Engineer: How does an antibody grip a mostly helical surface where glutamates and lysines crowd around a few nonpolar side chains? The target is an MpsC domain-containing protein of the Na+-translocating membrane potential-generating system from Cyanophyceae.

Target: MITEDLLAREFTRIIRQYYPTVGELLDGCYVKVIVSFWGKPPKRIRYVGIYCSEEIMPHIKAEKEIFREIADNMGLMQVVFLNASRLLRDPKSTLKNADPRLWLELHFIAA

Starting Fv, numbered sequentially along each chain: VH: QVQLQQSRAELARPGASVKMSCKASGYTSKNYYIQWVKQRPGQALEWIGYISMSDGETKNNQKFKDKATLTADKSSSTAYMQLSSLTSDDSAVYYCARITQKGGYWGQGTTLTVSS VL: DIVLTQSPAILSVTPGDSVSLSCRASQSVEKFFHWYQQRSHESPRLLITYATNLMSGIPSRFSGNGSGTDFTLNINSVETEDFGMYFCQQTWHTPYTFGGGTKLEIK

Predicted complex (target, then binder):
């Protein structure tokens, strides 16, 4: 929780410091460090989720190698891009109840 | 720096189909989008659509929905555009370019001439 | 569709003059907006990306400003190689759209 928030902020800070133009693209995105459990026995992994609007998606995906480089240097296992516009349009979504903070952050960038 | 090499000029009859190519070189990443653009002589540029080189996702201008089909061969870093049911209105230069525009120049263009 | 309106359509200048080219969008495109040069019988060349970012290899006499709906390309001290067509493009909403162009010609 606190560690993941700090990692997301540090990831974003490093991008803005060394790649300012790419950092500007992130201003329209929500960056989250996500914890998942994988394998047998289950092993905790951390990875970067970059939520962005459908409009920003082709622009932000083009910079994936920069995001992978920084994530690797921070010990984060991978980078995934998530379509905030699609997540908000899904009529079957339970996101508002399951993760209210994420739901609010997605509305801020994609509404 | 990525360079985009387009296929040679095409001469076609009305009603036929043609398939053009746009090969990327000088960059190994597939994390980019190729857009296709039409330019008739003395006219403005018209956006046809784009295709993702990483997963093949497309968006098409509705104007070209039944005219142009965008595909990609990811192993060869080549994007394709097929134009169907050709008419004289399809006579134009067709360009490919990256959306994020890291390369500076577009492809050199492929001229299509449709004549009866 | 987002309409881009370029003005003027033709700009006649003497080498050494400084000029500004305008492009106006019918609705906000944020900064997802680009300037291209197209010389006679050539493909377009990207000059300015994301409204203000000068591309590598483009002379510093070119600059761009604006965001939202009003965008300007500036050329300080026009050189003979600068004559040709200039187009704007938005990449905010599909279909992406281009302006009609400004022809920069020698007076």
């Amino acid at each position: 929780m606190i560690t993941e928030d700090l990692l997301a902020r540090e990831f974003t800070r490093i991008i803005r410091q060394y790649y300012p133009t790419v950092g500007e693209l992130l201003d329209g995105c929500y960056v989250k460090v996500i914890v998942s459990f994988w394998g047998k026995p289950p092993k905790r992994i951390r990875y970067v989720g970059i939520y962005c609007s459908e409009e920003i998606m082709p622009h932000i995906k083009a910079e994936k190698e920069i995001f992978r480089e920084i994530a690797d240097n921070m010990g984060l296992m991978q980078v995934v891009f998530l379509n905030a516009s699609r997540l908000l349009r899904d009529p079957k979504s339970t996101l508002k109840n399951a993760d209210p903070r994420l739901w609010l952050e997605l509305h801020f960038i994609a509404a | 720096q990525v360079q985009l090499q387009q296929s040679r000029a095409e001469l076609a009859r009305p009603g036929a189909s043609v398939k053009m190519s746009c090969k990327a070189s000088g960059y190994t990443s597939k994390n980019y989008y190729i857009q296709w653009v039409k330019q008739r002589p003395g006219q403005a540029l018209e956006w046809i659509g784009y295709i993702s080189m990483s997963d093949g996702e497309t968006k098409n201008n509705q104007k070209f929905k039944d005219k142009a089909t965008l595909t990609a061969d990811k192993s060869s870093s080549t994007a394709y555009m097929q134009l169907s049911s050709l008419t004289s209105d399809d006579s134009a230069v067709y360009y490919c370019a990256r959306i994020t525009q890291k390369g500076g120049y577009w492809g050199q263009g492929t001229t299509l001439t449709v004549s009866s | 569709d987002i309409v881009l309106t370029q003005s003027p359509a033709i700009l006649s200048v003497t080498p050494g003059d400084s000029v500004s080219l305008s492009c106006r969008a019918s609705q906000s495109v944020e900064k997802f907006f680009h300037w291209y040069q197209q010389r006679s019988h050539e493909s377009p060349r990207l000059l300015i990306t994301y409204a203000t970012n000068l591309m590598s290899g483009i002379p510093s006499r070119f600059s761009g400003n604006g965001s939202g709906t009003d965008f300007t390309l500036n050329i300080n001290s026009v050189e003979t190689e600068d004559f040709g067509m200039y187009f704007c493009q938005q990449t905010w909403h599909t279909p992406y759209t281009f302006g009609g162009g400004t022809k920069l010609e020698i007076k």

Analyst: It needs to pair charges while covering the target's Leu25, Ile56, Pro58 and His59. All structures and outcomes here are computed estimates, and none has been measured.

Engineer: Would aspartate in place of heavy-chain Ser54, with tyrosine in place of light-chain His93, be a step backward?

Analyst: Yes, predicted binding worsens sharply. Ser54 has no stable contact, while His93 hydrogen-bonds to target Glu55. The variant has no reliable placement, so the cause is unclear.

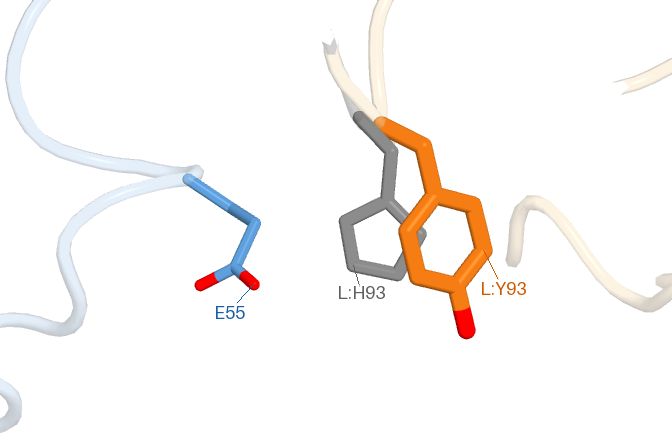
Tyrosine in place of light-chain His93 near target Glu55, with the old side chain gray, the new orange and the target blue. Throughout, dashed lines are the polar contacts of just the one model drawn; some don't hold up in repeat predictions, and the text doesn't count them.

Engineer: Is serine in place of heavy-chain Asn31, again with tyrosine in place of light-chain His93, a gain, a loss or neutral?

Analyst: A large predicted loss. Asn31 rests against target Lys64, but the variant's contacts are uncertain. Both designs share Tyr93, though neither isolates it.

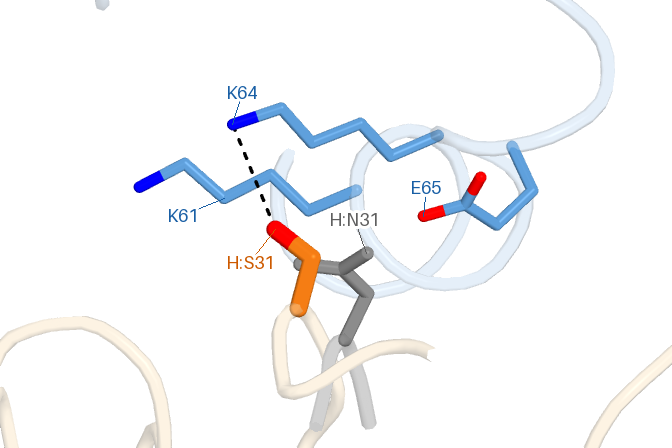
Serine in place of heavy-chain Asn31, with target Lys61, Lys64 and Glu65.

Engineer: Take aspartate in place of heavy-chain Ser54, arginine in place of heavy-chain Lys102 and arginine in place of light-chain Leu54. Binding stays about equal: true or false?

Analyst: False; predicted binding improves, and all three changes enter the baseline. Arg102 keeps the salt bridge to target Glu63 and also reaches Ile66, plausibly through its longer side chain. Asp54 grazes target Lys64, and light-chain position 54 still makes no lasting contact. Heavy-chain Gln101 gains contacts while Asp55 and Thr100 lose some, so credit is hard to assign.

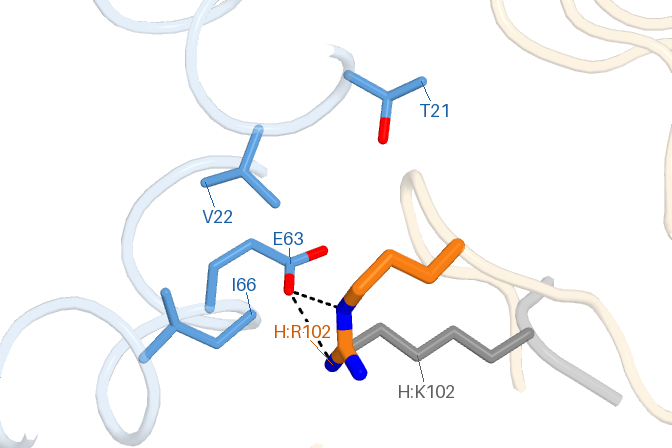
Arginine in place of heavy-chain Lys102, with target Thr21, Val22, Glu63 and Ile66.

Engineer: Do alanine in place of heavy-chain Tyr33 and histidine in place of heavy-chain Tyr50 enhance binding?

Analyst: No, they greatly reduce predicted binding. Both tyrosines lie against target Pro58, and Tyr33 also meets Lys61. No dependable arrangement emerges, but aromatic rings stack well on proline, and smaller residues probably leave it uncovered.

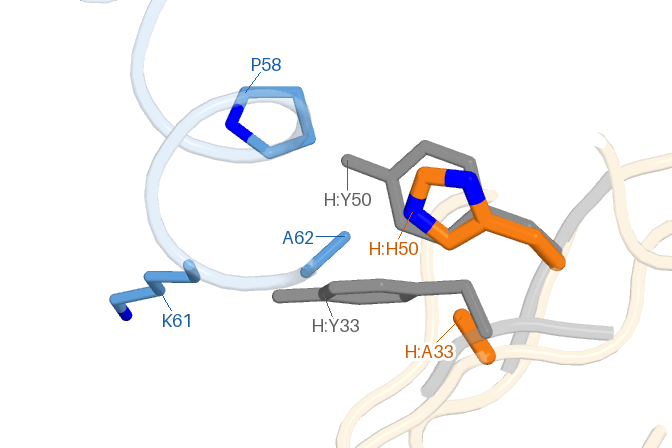
Alanine and histidine in place of heavy-chain Tyr33 and Tyr50, with target Pro58, Lys61 and Ala62.

Engineer: In the light chain, do histidine in place of Trp92, aspartate in place of His93 and serine in place of Tyr96 bring stronger binding?

Analyst: No, modelled binding weakens greatly. Trp92 covers target Glu55 and Ile56, His93 bonds to Glu55, and Tyr96 brushes Pro58 and His59. The new geometry is unresolved, though Asp93 might repel Glu55.

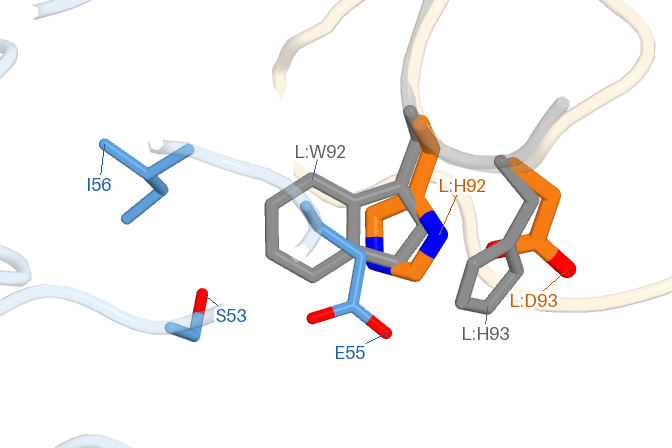
Histidine and aspartate in place of light-chain Trp92 and His93, with target Ser53, Glu55 and Ile56.

Engineer: Would asparagine in place of heavy-chain Asp54, phenylalanine in place of heavy-chain Thr100 and phenylalanine in place of light-chain Asn53 set us back?

Analyst: Yes, a long way, by prediction. The original residues sit by target Lys64, Glu63 and Thr21, respectively. Two added rings may crowd the interface, but the model cannot place this variant firmly.

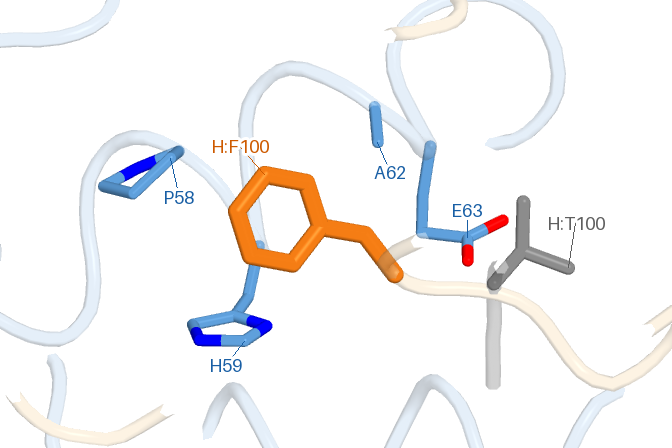
Phenylalanine in place of heavy-chain Thr100, with target Pro58, His59, Ala62 and Glu63.

Engineer: Gain, loss or neutral: asparagine in place of heavy-chain Ser29 and aspartate in place of light-chain Asn53?

Analyst: A predicted loss. Asn29 still touches target Glu65 but lacks serine's hydrogen bond, and Asp53 lets go of target Thr21. Heavy-chain Gln101 also loses contacts, and those regained by Asp55 and Thr100 apparently do not compensate.

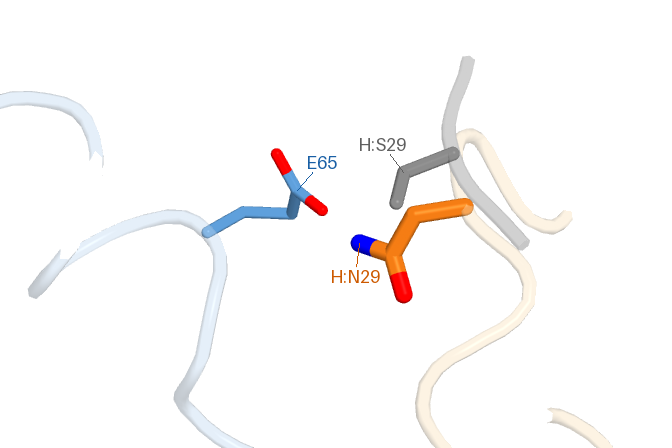
Asparagine in place of heavy-chain Ser29, beside target Glu65.

Engineer: Threonine in place of heavy-chain Ser29, serine in place of light-chain Asn53 and leucine in place of light-chain Tyr96 leave binding about equal. True or false?

Analyst: False; computed binding is much worse. These positions face target Glu65, Thr21 and the Pro58–His59 pair, respectively. Threonine keeps a hydroxyl, but without a trustworthy structure the loss remains unexplained.

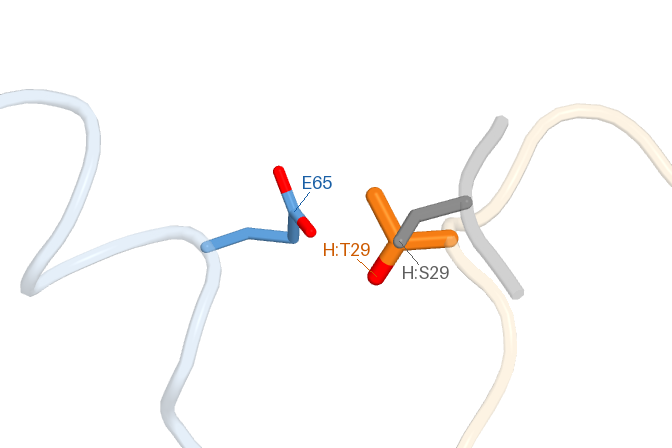
Threonine in place of heavy-chain Ser29, beside target Glu65.

Engineer: Is binding enhanced by asparagine in place of heavy-chain Ser29, tryptophan in place of light-chain Tyr50 and phenylalanine in place of light-chain Tyr96?

Analyst: No, it is predicted to drop steeply. Ser29 hydrogen-bonds to target Glu65 and Tyr50 to target His59. All three changes remove hydroxyls, which may matter, though the new contacts are unknown.

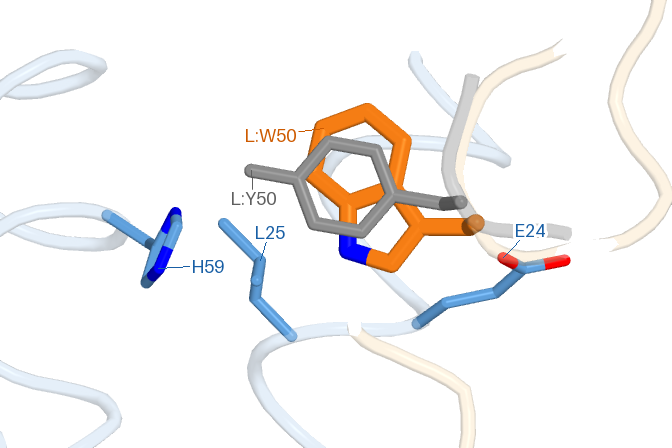
Tryptophan in place of light-chain Tyr50, with target Glu24, Leu25 and His59.

Engineer: Does stronger binding come from leucine in place of heavy-chain Asn31, proline in place of heavy-chain Glu57 and leucine in place of light-chain Phe32?

Analyst: No, expected binding is far weaker, with no settled orientation. Asn31 meets target Lys64, Glu57 pairs with Lys61, and Phe32 spans Leu25, Ile56 and His59. Proline cannot form that salt bridge, and leucine probably covers less than the ring.

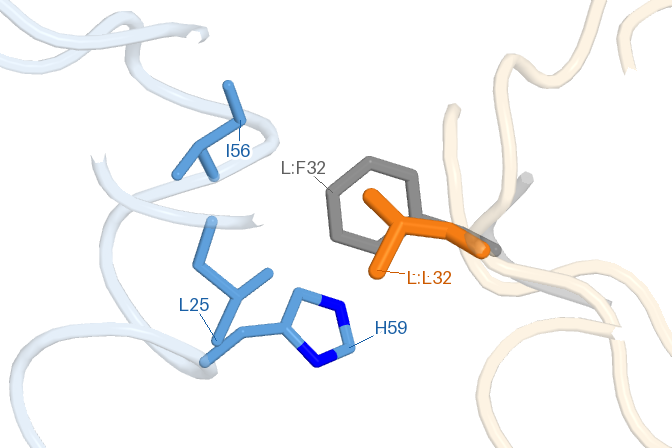
Leucine in place of light-chain Phe32, with target Leu25, Ile56 and His59.

Engineer: Would serine in place of heavy-chain Asn31 and isoleucine in place of heavy-chain Thr58 be a step backward?

Analyst: No, a predicted step forward, and both join the baseline. Ser31 stays against target Lys64, while position 58 remains out of steady contact. Heavy-chain Asp54 and Asp55 gain salt bridges to target Lys64 and Lys61, although Ser29 loses its hydrogen bond. The smaller serine may help the acids approach, but its effect is not isolated.

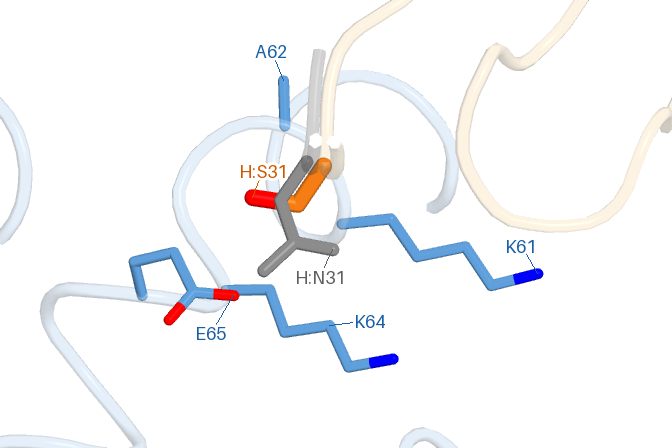
Serine in place of heavy-chain Asn31, with target Lys61, Ala62, Lys64 and Glu65.

Engineer: How would you label threonine in place of heavy-chain Gln101, leucine in place of light-chain Trp92 and tyrosine in place of light-chain His93?

Analyst: A predicted gain, and the baseline takes all three. Each makes fewer contacts: Thr101 keeps only target Leu25, and Leu92 and Tyr93 simply lean on Glu55. However, heavy-chain Arg102 now nestles against target Thr21 and Glu63, and light-chain Lys31 pairs with Glu24. Smaller residues may let these neighbors settle. Tyr93 accompanied two earlier losses, so its value seems to depend on context.

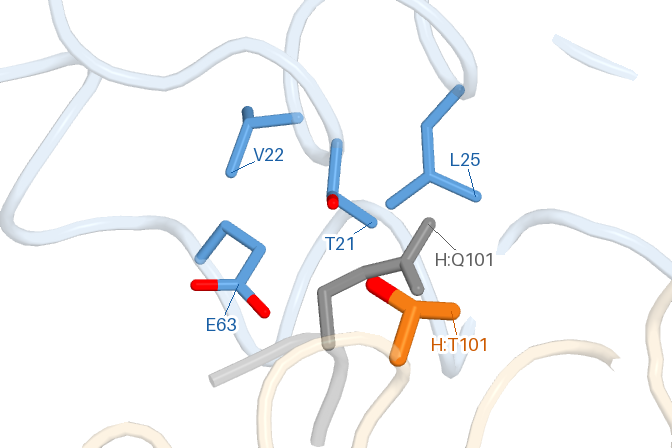
Threonine in place of heavy-chain Gln101, with target Thr21, Val22, Leu25 and Glu63.

Engineer: Glutamate in place of heavy-chain Asp54, alanine in place of heavy-chain Thr101 and tryptophan in place of light-chain Leu92 match the baseline. True or false?

Analyst: False; predicted binding is far worse. The antibody docks differently: Glu54 reaches target Arg68 as well as Lys64, position 101 moves from Leu25 to Tyr19, and position 92 leaves Glu55 for Leu25 and His59. These new contacts apparently cannot replace the old fit.

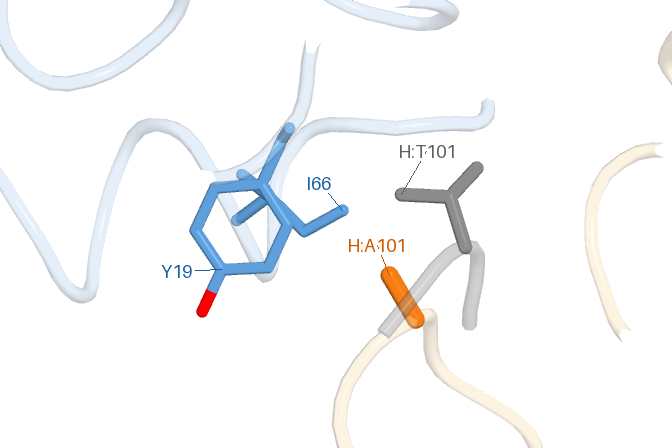
Alanine in place of heavy-chain Thr101, with target Tyr19 and Ile66.

Engineer: Do methionine in place of heavy-chain Tyr33, glutamate in place of heavy-chain Asp54 and histidine in place of light-chain Tyr50 enhance binding?

Analyst: No, they reduce modelled binding. Glu54 retains the bridge to target Lys64, but Met33 keeps Pro58 without Lys61. His50 only skims target Leu25, where tyrosine covers Thr21, Glu24 and Leu25. Heavy-chain Arg102 and light-chain Lys31 lose contacts too, so reduced coverage is a likely cause.

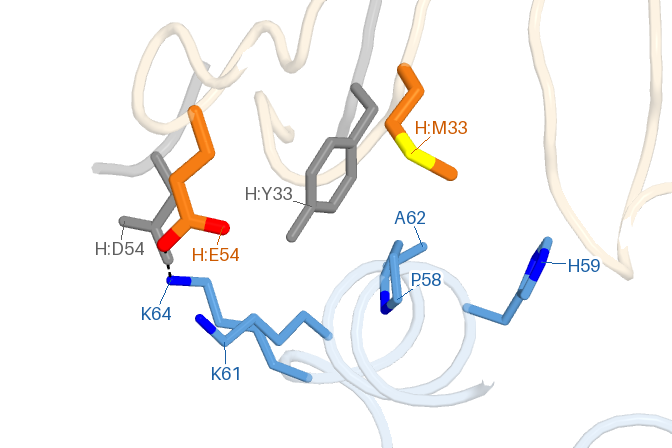
Methionine and glutamate in place of heavy-chain Tyr33 and Asp54, with target Pro58, His59, Lys61, Ala62 and Lys64.

Engineer: Do phenylalanine in place of heavy-chain Thr101, asparagine in place of light-chain Phe32 and tyrosine in place of light-chain Thr91 strengthen binding?

Analyst: No, computed binding weakens severely. Thr101 and Phe32 share target Leu25, and Thr91 makes a backbone hydrogen bond with His59. No convincing complex emerges; added bulk and a lost nonpolar ring could both contribute.

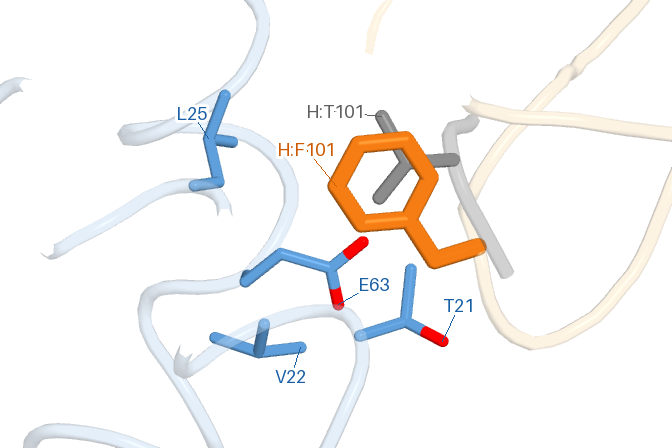
Phenylalanine in place of heavy-chain Thr101, with target Thr21, Val22, Leu25 and Glu63.

Engineer: Would arginine in place of heavy-chain Tyr50, leucine in place of light-chain Phe32 and tryptophan in place of light-chain Tyr93 be a step backward?

Analyst: Yes, a large one in the prediction. These changes replace the rings on target Pro58, the Leu25 patch and Glu55. The resulting contacts are uncertain, but every design replacing Phe32 has fared poorly, always alongside other changes.

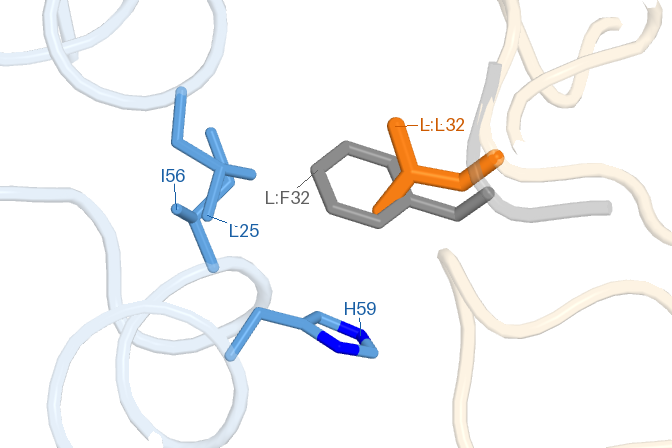
Leucine in place of light-chain Phe32, with target Leu25, Ile56 and His59.

Engineer: Gain, loss or neutral: glutamate in place of heavy-chain Asp54, leucine in place of light-chain Phe33 and tryptophan in place of light-chain Leu92?

Analyst: A large predicted loss. Glu54 keeps target Lys64, and position 33 has no stable contact either way. Trp92 adds target Ile56, but light-chain Phe32 loses it. Heavy-chain Arg102 leaves target Thr21 and Val22, and heavy-chain Glu57 nears the like-charged target Glu54. Tryptophan may fit poorly beside Tyr93, or Leu33 may disturb its loop.

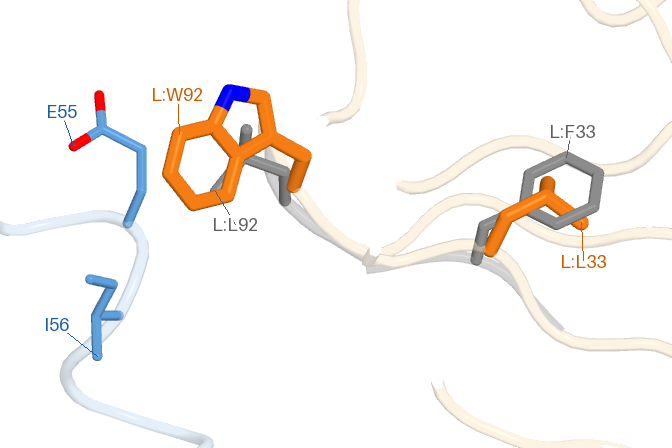
Tryptophan and leucine in place of light-chain Leu92 and Phe33, with target Glu55 and Ile56.

Engineer: Threonine in place of heavy-chain Lys30, glutamate in place of heavy-chain Asp54 and arginine in place of light-chain Glu30 leave binding about equal. True or false?

Analyst: True, by prediction, and the baseline stays. Thr30 gives up a faint contact with target Glu65, Arg30 only brushes Gly28 and Ile56, and Glu54 preserves the Lys64 bridge. Glutamate seems tolerated, which suggests its companions caused the earlier losses.

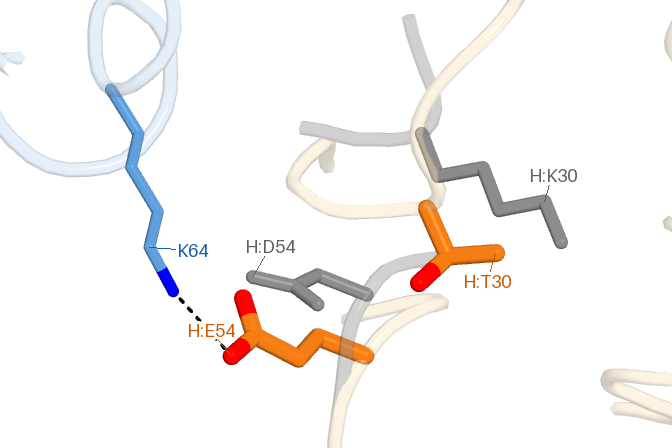
Glutamate and threonine in place of heavy-chain Asp54 and Lys30, with target Lys64.

Engineer: Which design is best overall?

Analyst: The one carrying heavy-chain Ser31, Asp54, Ile58, Thr101 and Arg102 with light-chain Arg54, Leu92 and Tyr93. It is predicted to bind far better than the start, with a confidently modelled interface.

Its sequence: VH: QVQLQQSRAELARPGASVKMSCKASGYTSKSYYIQWVKQRPGQALEWIGYISMDDGEIKNNQKFKDKATLTADKSSSTAYMQLSSLTSDDSAVYYCARITTRGGYWGQGTTLTVSS VL: DIVLTQSPAILSVTPGDSVSLSCRASQSVEKFFHWYQQRSHESPRLLITYATNRMSGIPSRFSGNGSGTDFTLNINSVETEDFGMYFCQQTLYTPYTFGGGTKLEIK

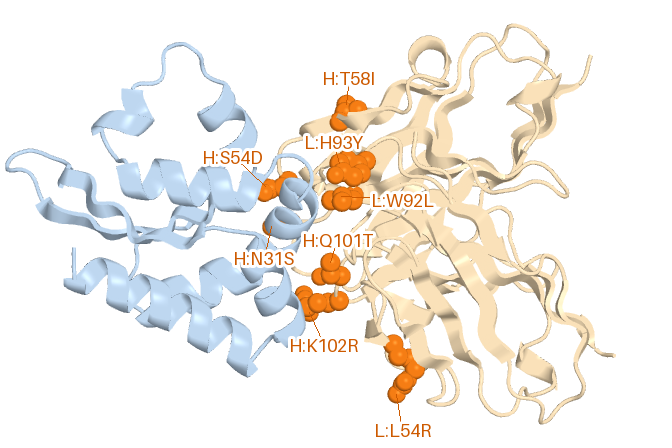
The final complex, with the target pale blue, the binder pale orange and side chains differing from the start as orange spheres.

Engineer: What does this target want from a binder?

Analyst: The predictions favor aromatic cover ringed by complementary charges. Heavy-chain Tyr33 and Tyr50 cover target Pro58, while light-chain Phe32 and Tyr50 cover the Leu25 patch, and light-chain Thr91 holds His59 through a backbone hydrogen bond. Acids at heavy-chain 54, 55 and 57 meet target Lys64 and Lys61. Heavy-chain Arg102, heavy-chain Lys59 and light-chain Lys31 pair with target Glu63, Glu54 and Glu24, respectively.

Compact residues appear to suit heavy-chain 31 and 101, as does leucine at light-chain 92 beside Tyr93. The predictions argue against replacing those four central rings, adding bulk at heavy-chain 100 or 101, or placing an acid against target Glu55. Because the changes come in groups, each single-position preference remains an inference.